# Replacing residues in a minibinder for a DUF3892 domain

A binder for this site must pair with an exposed strand edge and also cover the greasy face of a nearby helix, satisfying polar backbone groups as it shuts out water. The target is a DUF3892 domain-containing protein from an unclassified Ammoniphilus, and the binder has 80 residues.

Target: MELGDLSITKGVTKTVPLSEIMGFIQRFADGDYGEFNVLNQKDNPVDGYTGRYAWKDGIKVLVDHDIQENMTIVSLPNELD

Starting binder: MSDLEENIEEFIQIFEKLKETGSPEELEEYIQALDDFFEAQNEDGDTIVISSDVLDKLLDIFDELKEIIEDFLDDEDKER

This is the structural model for those sequences.
């Protein structure tokens, strides 16, 4: 899957090692959406795809691809609110 | 982005040499330096934005790093 341009937030960069972030991005590009695999996002996405991945200590990372903007954002869940 | 992506391209070129001759310690220092670089970019309040071309290269690097590190760990797991 094409990810387009990548945006990585300050919060995730300070919280999660880059190597883990890149691993989540690779899984996302391969169609593995982590905790969101049960949402059946593979067939007809209208707005985009979202993955959520667990790191240690209950930390979650979101990877969100916007199809129309052709860009992907990596963030923490609390940064979207 | 000229400055951010130019620096990342330098990291990419360093990796191309390092993967052939680097020790586990040098590879870990490389990973830490890259991580520190990304954190420093965000201290100015900017979100890091990376073009798809640079992203693909970074994904390749981390995939190769993972394989190299796993090979080192497998050697450590061998019985004496």
């Amino acid at each position: 899957m094409e990810l387009g341009d990548l945006s990585i937030t300050k919060g995730v960069t300070k919280t999660v090692p880059l190597s883990e972030i890149m691993g989540f991005i690779q899984r996302f590009a391969d169609g593995d959406y982590g905790e969101f695999n049960v949402l059946n996002q593979k067939d007809n996405p209208v707005d985009g795809y979202t993955g959520r991945y667990a790191w240690k200590d209950g930390i979650k990372v979101l990877v969100d691809h916007d199809i129309q903007e052709n860009m992907t954002i990596v963030s923490l869940p609390n940064e979207l609110d | 982005m000229s400055d951010l992506e130019e620096n990342i391209e330098e990291f990419i070129q360093i990796f191309e040499k390092l993967k052939e001759t680097g020790s586990p310690e040098e590879l870990e220092e490389y990973i830490q330096a890259l991580d520190d670089f990304f954190e420093a970019q965000n201290e100015d309040g900017d979100t890091i934005v990376i073009s798809s071309d640079v992203l693909d290269k970074l994904l390749d690097i981390f995939d190769e790093l993972k394989e190299i590190i796993e090979d080192f760990l497998d050697d450590e797991d061998k019985e004496r």

All structures and outcomes here are computed, and none has been measured. Each mutant is compared with the parent sequence, meaning the best design so far. Replacements are always in the binder.

## T47M + F62Y

Problem. Loop residue T47 rests on target S7 and I8, and F62 in helix 3 on target L18, S19 and M22. Is T47M + F62Y predicted to give the target a stronger partner?

Solution. No, an equivalent one, so the parent sequence stays. M47 lies against target S7 and T9, while Y62 keeps the ring's contacts, suggesting room for a hydroxyl.

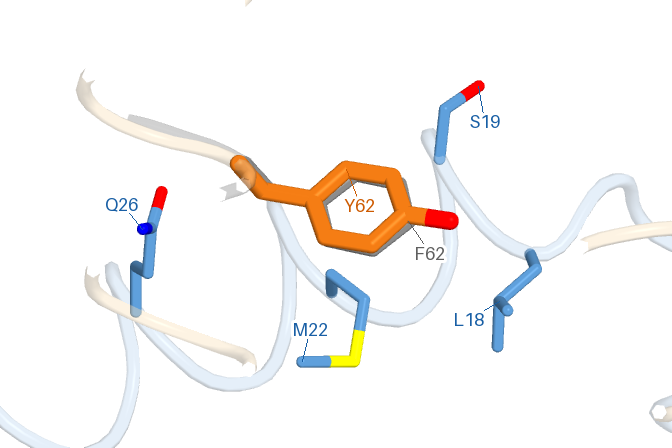
F62Y beside target L18, S19, M22 and Q26, with the old side chain gray, the new one orange and the target's residues blue. Dashes in these pictures mark polar contacts in a single prediction; some don't hold up in repeat predictions, and the text doesn't count them.

## N42I + I50T

Problem. N42 in helix 2 hydrogen-bonds to target T9, K10 and T13. Strand residue I50 pairs backbones with target L6 and packs against it. Does N42I + I50T favour or disfavour binding?

Solution. It strongly disfavours predicted binding and is dropped. No reliable pose emerges. Branched I42 may crowd its site, or polar T50 may cover L6 poorly.

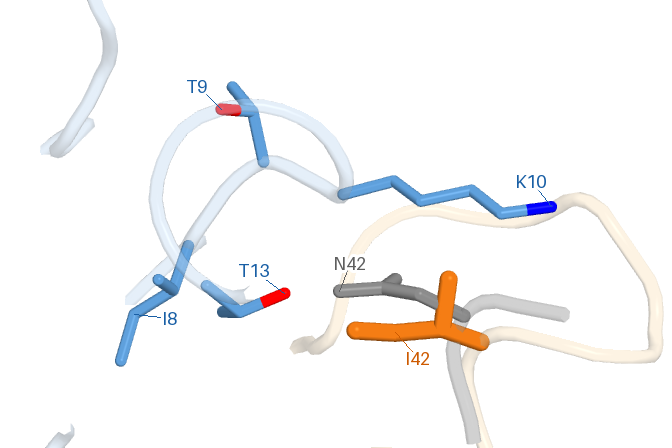
N42I with target I8, T9, K10 and T13.

## D35K + S51I

Problem. D35 in helix 2 touches target L18 and hydrogen-bonds to its backbone, while loop residue S51 grazes target D5. What does D35K + S51I do to affinity?

Solution. It lowers predicted affinity, so the parent sequence stands. K35 finds no lasting contact, and I51 remains peripheral. Lysine's side chain cannot accept a backbone hydrogen bond, a plausible cost.

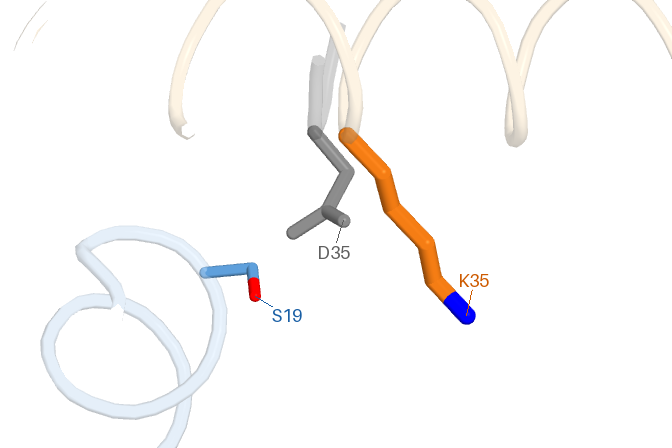
D35K near target S19, with the old binder overlaid on the new pose.

## I48Y + L58W

Problem. Strand residue I48 pairs backbones with target I8, and L58 in helix 3 brushes target M22. How does I48Y + L58W affect the bound state?

Solution. The modelled bound state is greatly destabilised, and the mutant is discarded. Y48 adds packing on target I8 and T13, and W58 on L18 and M22. However, binder L34 loses target L18 and binder F38 loses target I8, so the large rings may disturb the existing fit.

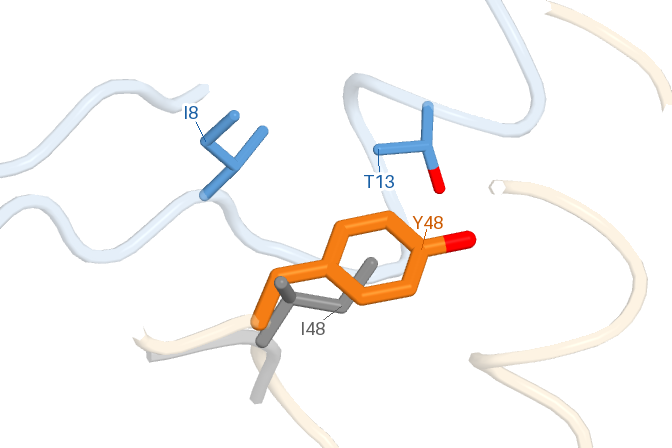
I48Y with target I8 and T13.

## T47Q + I48V

Problem. T47 lies on target S7 and I8, and I48 pairs with I8. Should T47Q + I48V make a stronger partner?

Solution. No, the prediction is an equivalent one, and the parent sequence remains. Q47 hydrogen-bonds to target S7, perhaps offsetting lost packing. V48, another good strand former, keeps the backbone pairing.

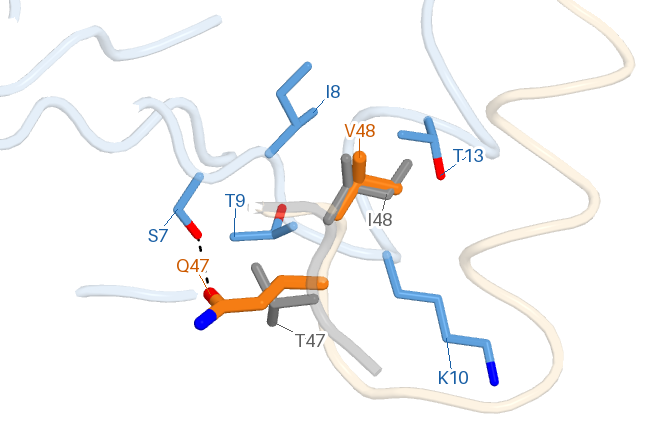
T47Q + I48V with target S7, I8, T9, K10 and T13.

## D35H + F62Q

Problem. D35 bonds to the backbone of target L18, and F62 covers target L18, S19 and M22. Comment on whether D35H + F62Q favours binding.

Solution. It heavily disfavours computed binding and is rejected. The model finds no dependable pose, possibly because two supports around target L18 change at once.

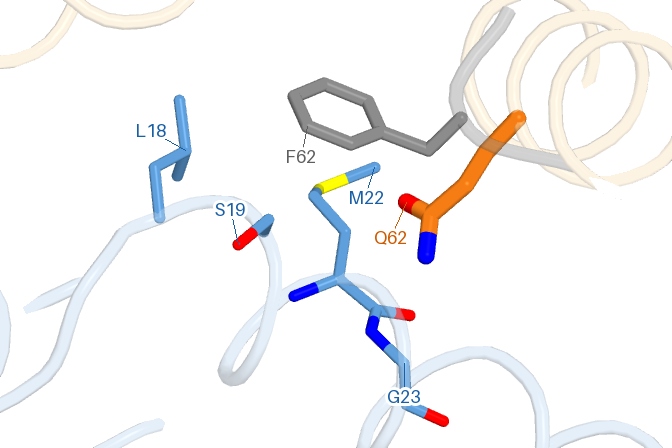
F62Q with target L18, S19, M22 and G23.

## N42A + T47M

Problem. N42 hydrogen-bonds to target T9, K10 and T13, and T47 touches target S7 and I8. Say what N42A + T47M does to affinity.

Solution. It raises predicted affinity and becomes the parent sequence. A42 gives up the hydrogen bonds and nestles against target K10 and T13, while M47 covers S7 and T9. Small, helix-favouring alanine may fit where isoleucine could not, though neither replacement is tested alone.

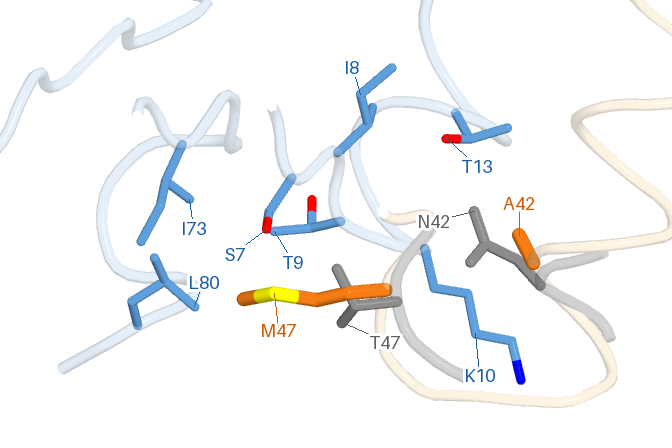
N42A + T47M with target S7, I8, T9, K10 and T13.

## I48V + I50F

Problem. I48 pairs with target I8 and now touches T13, while I50 pairs with and packs against target L6. How would you characterise the impact of I48V + I50F on the bound state?

Solution. The predicted bound state is destabilised, so neither replacement is kept. Both pairings survive and F50 reaches target I8, but V48 loses T13. Valine was tolerated earlier, which casts some suspicion on the ring's bulk.

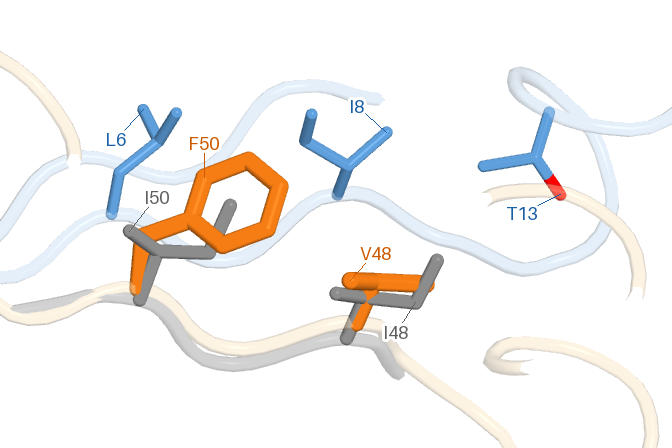
I48V + I50F with target L6, I8 and T13.

## F62Q + D63H

Problem. F62 covers target L18, S19 and M22, and its neighbour D63 skims target Q26. Does F62Q + D63H give a stronger partner?

Solution. No, a weaker one is predicted, and it is set aside. Q62 hydrogen-bonds to the backbone of target S19 and keeps M22 but leaves L18. H63 holds no steady contact. An amide probably replaces an aromatic ring poorly on this greasy patch.

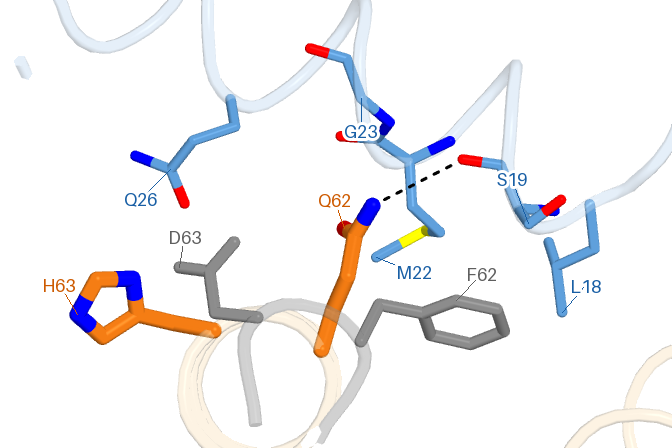
F62Q + D63H with target L18, S19, M22 and Q26.

## D35P + L59I

Problem. D35 bonds to target L18, and L59 in helix 3 spans target M22, I25 and Q26. Is binding favoured or disfavoured by D35P + L59I?

Solution. Predicted binding is sharply disfavoured, and the parent sequence stays. P35 makes no stable contact, and I59 retains only target Q26. Proline may distort helix 2, while isoleucine's different branching may shorten its reach.

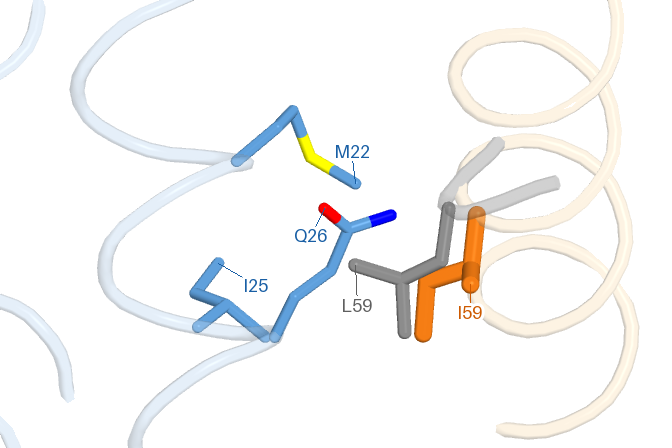
L59I with target M22, I25 and Q26.

## F62Y + D63Q

Problem. F62 sits on target L18, S19 and M22, with D63 just reaching target Q26. What happens to affinity with F62Y + D63Q?

Solution. Predicted affinity is essentially unchanged, as is the parent sequence. Y62 preserves all the ring's contacts, and Q63 makes none consistently. An aromatic ring seems to suffice at 62.

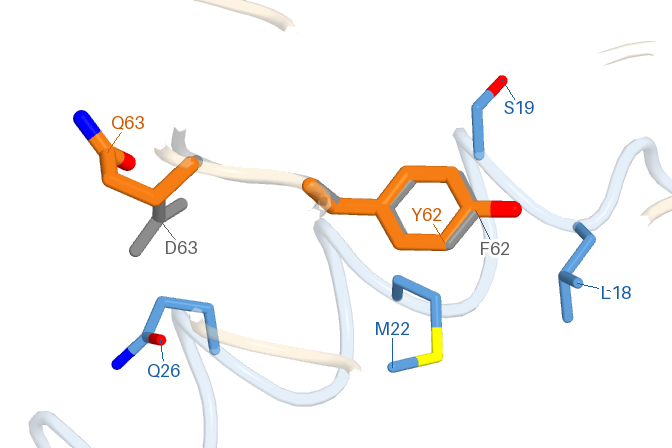
F62Y + D63Q with target L18, S19, M22 and Q26.

## F38T + D63L

Problem. F38 in helix 2 bridges target I8 and L18, while D63 grazes target Q26. Describe the impact of F38T + D63L on the bound state.

Solution. The computed bound state is destabilised, and the mutant is dropped. T38 touches only target L18, and L63 stays marginal. Threonine is probably too small to link the target's strand and helix.

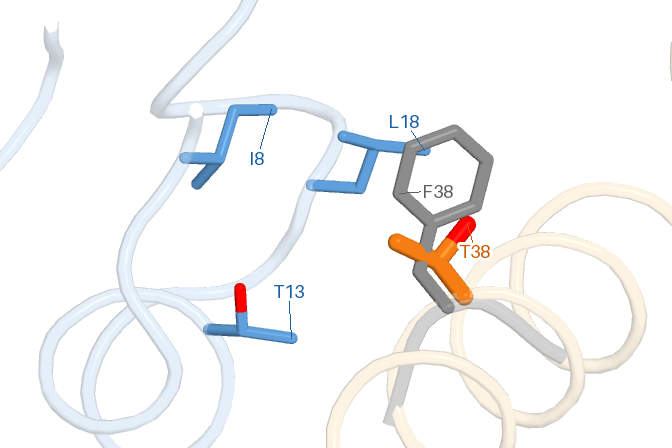
F38T with target I8, T13 and L18.

## E39V + D46G

Problem. E39 in helix 2 brushes target T13 and K14, and loop residue D46 shares a backbone hydrogen bond with target K10. Could E39V + D46G give a stronger partner?

Solution. Yes, a stronger one is predicted, and it becomes the parent sequence. V39 packs against target T13, while G46 only skims I8 and K10. Valine may suit threonine's methyl group and glycine may relax the loop, but their contributions cannot be separated.

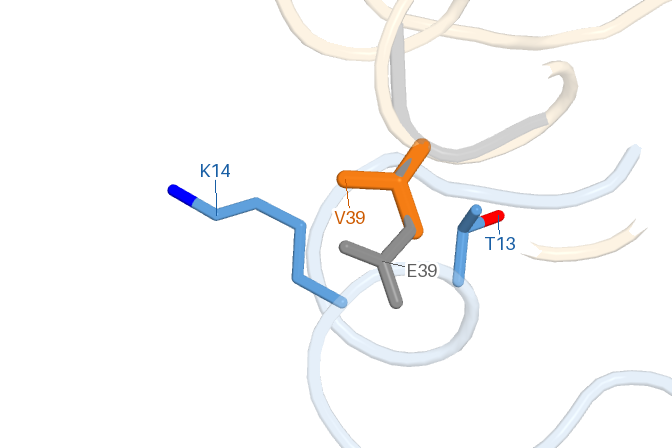
E39V with target T13 and K14.

## D35H + L58I

Problem. D35 bonds to the backbone of target L18, and L58 lightly touches target M22. Comment on how D35H + L58I affects binding.

Solution. It disfavours predicted binding and is not retained. H35 touches target P17 and L18 but bonds to the backbone of T13 instead, and I58 settles on M22. Every mutant that replaces D35 fares worse, suggesting that its original bond matters.

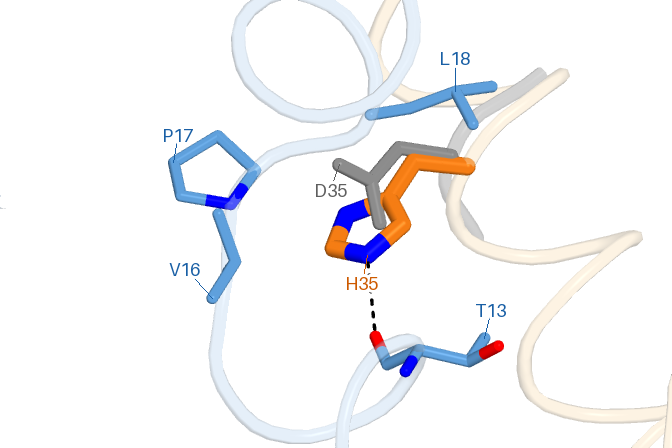
D35H with target T13, V16, P17 and L18.

## F38N + E43D

Problem. F38 bridges target I8 and L18, and E43 in helix 2 forms a salt bridge with target K14. What does F38N + E43D do to affinity?

Solution. It lowers predicted affinity greatly, so the parent sequence stands. N38 merely grazes target T13, and the shorter D43 loses the salt bridge. Lost hydrophobic cover and lost charge pairing could both contribute.

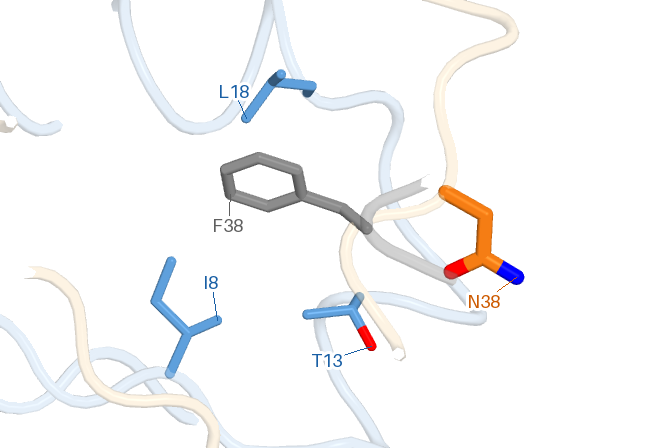
F38N with target I8, T13 and L18.

## M47Y + L59K

Problem. M47 lies on target S7 and T9, and L59 on target M22, I25 and Q26. How does M47Y + L59K affect the bound state?

Solution. The modelled bound state is destabilised, and the mutant is rejected. Both new side chains make only glancing contact. Charged lysine probably suits target M22 and I25 poorly, though the stiff tyrosine may share the blame.

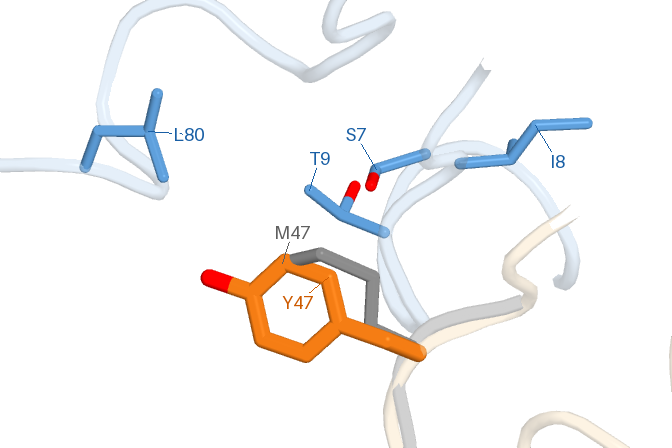
M47Y with target S7, I8, T9 and L80.

## What this target wants

The best design carries E39V + N42A + D46G + T47M. It is predicted to bind better than the start, with a confidently modelled interface.

Final binder: MSDLEENIEEFIQIFEKLKETGSPEELEEYIQALDDFFVAQAEDGGMIVISSDVLDKLLDIFDELKEIIEDFLDDEDKER

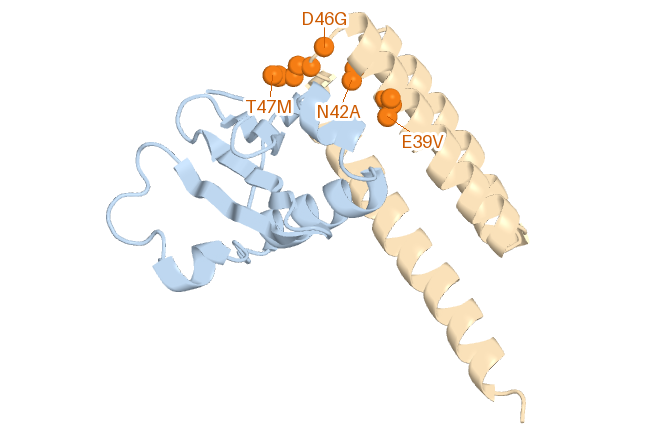
The final complex, with the target pale blue, the binder pale orange and the side chains that differ from the start as orange spheres.

The predictions favour a binder strand that pairs with target I8 and L6 through isoleucines at 48 and 50. Over the target's hydrophobic surface, they favour F38 bridging I8 and L18, leucine at 59 against M22 and I25, and phenylalanine or tyrosine at 62. Binder L34, S52 and L55 also make contact but are never varied.

The favoured polar anchors are D35, at the backbone of target L18, and E43, long enough to reach target K14. Near target K10 and T13, the best design uses compact V39 and A42, alongside G46 and M47 in the loop.

The predictions argue against replacing D35, putting polar side chains at 38, 59 or in place of the ring at 62, and adding large rings at 48, 50 or 58. Because every mutant carries a pair of replacements, these preferences for single positions remain inferences.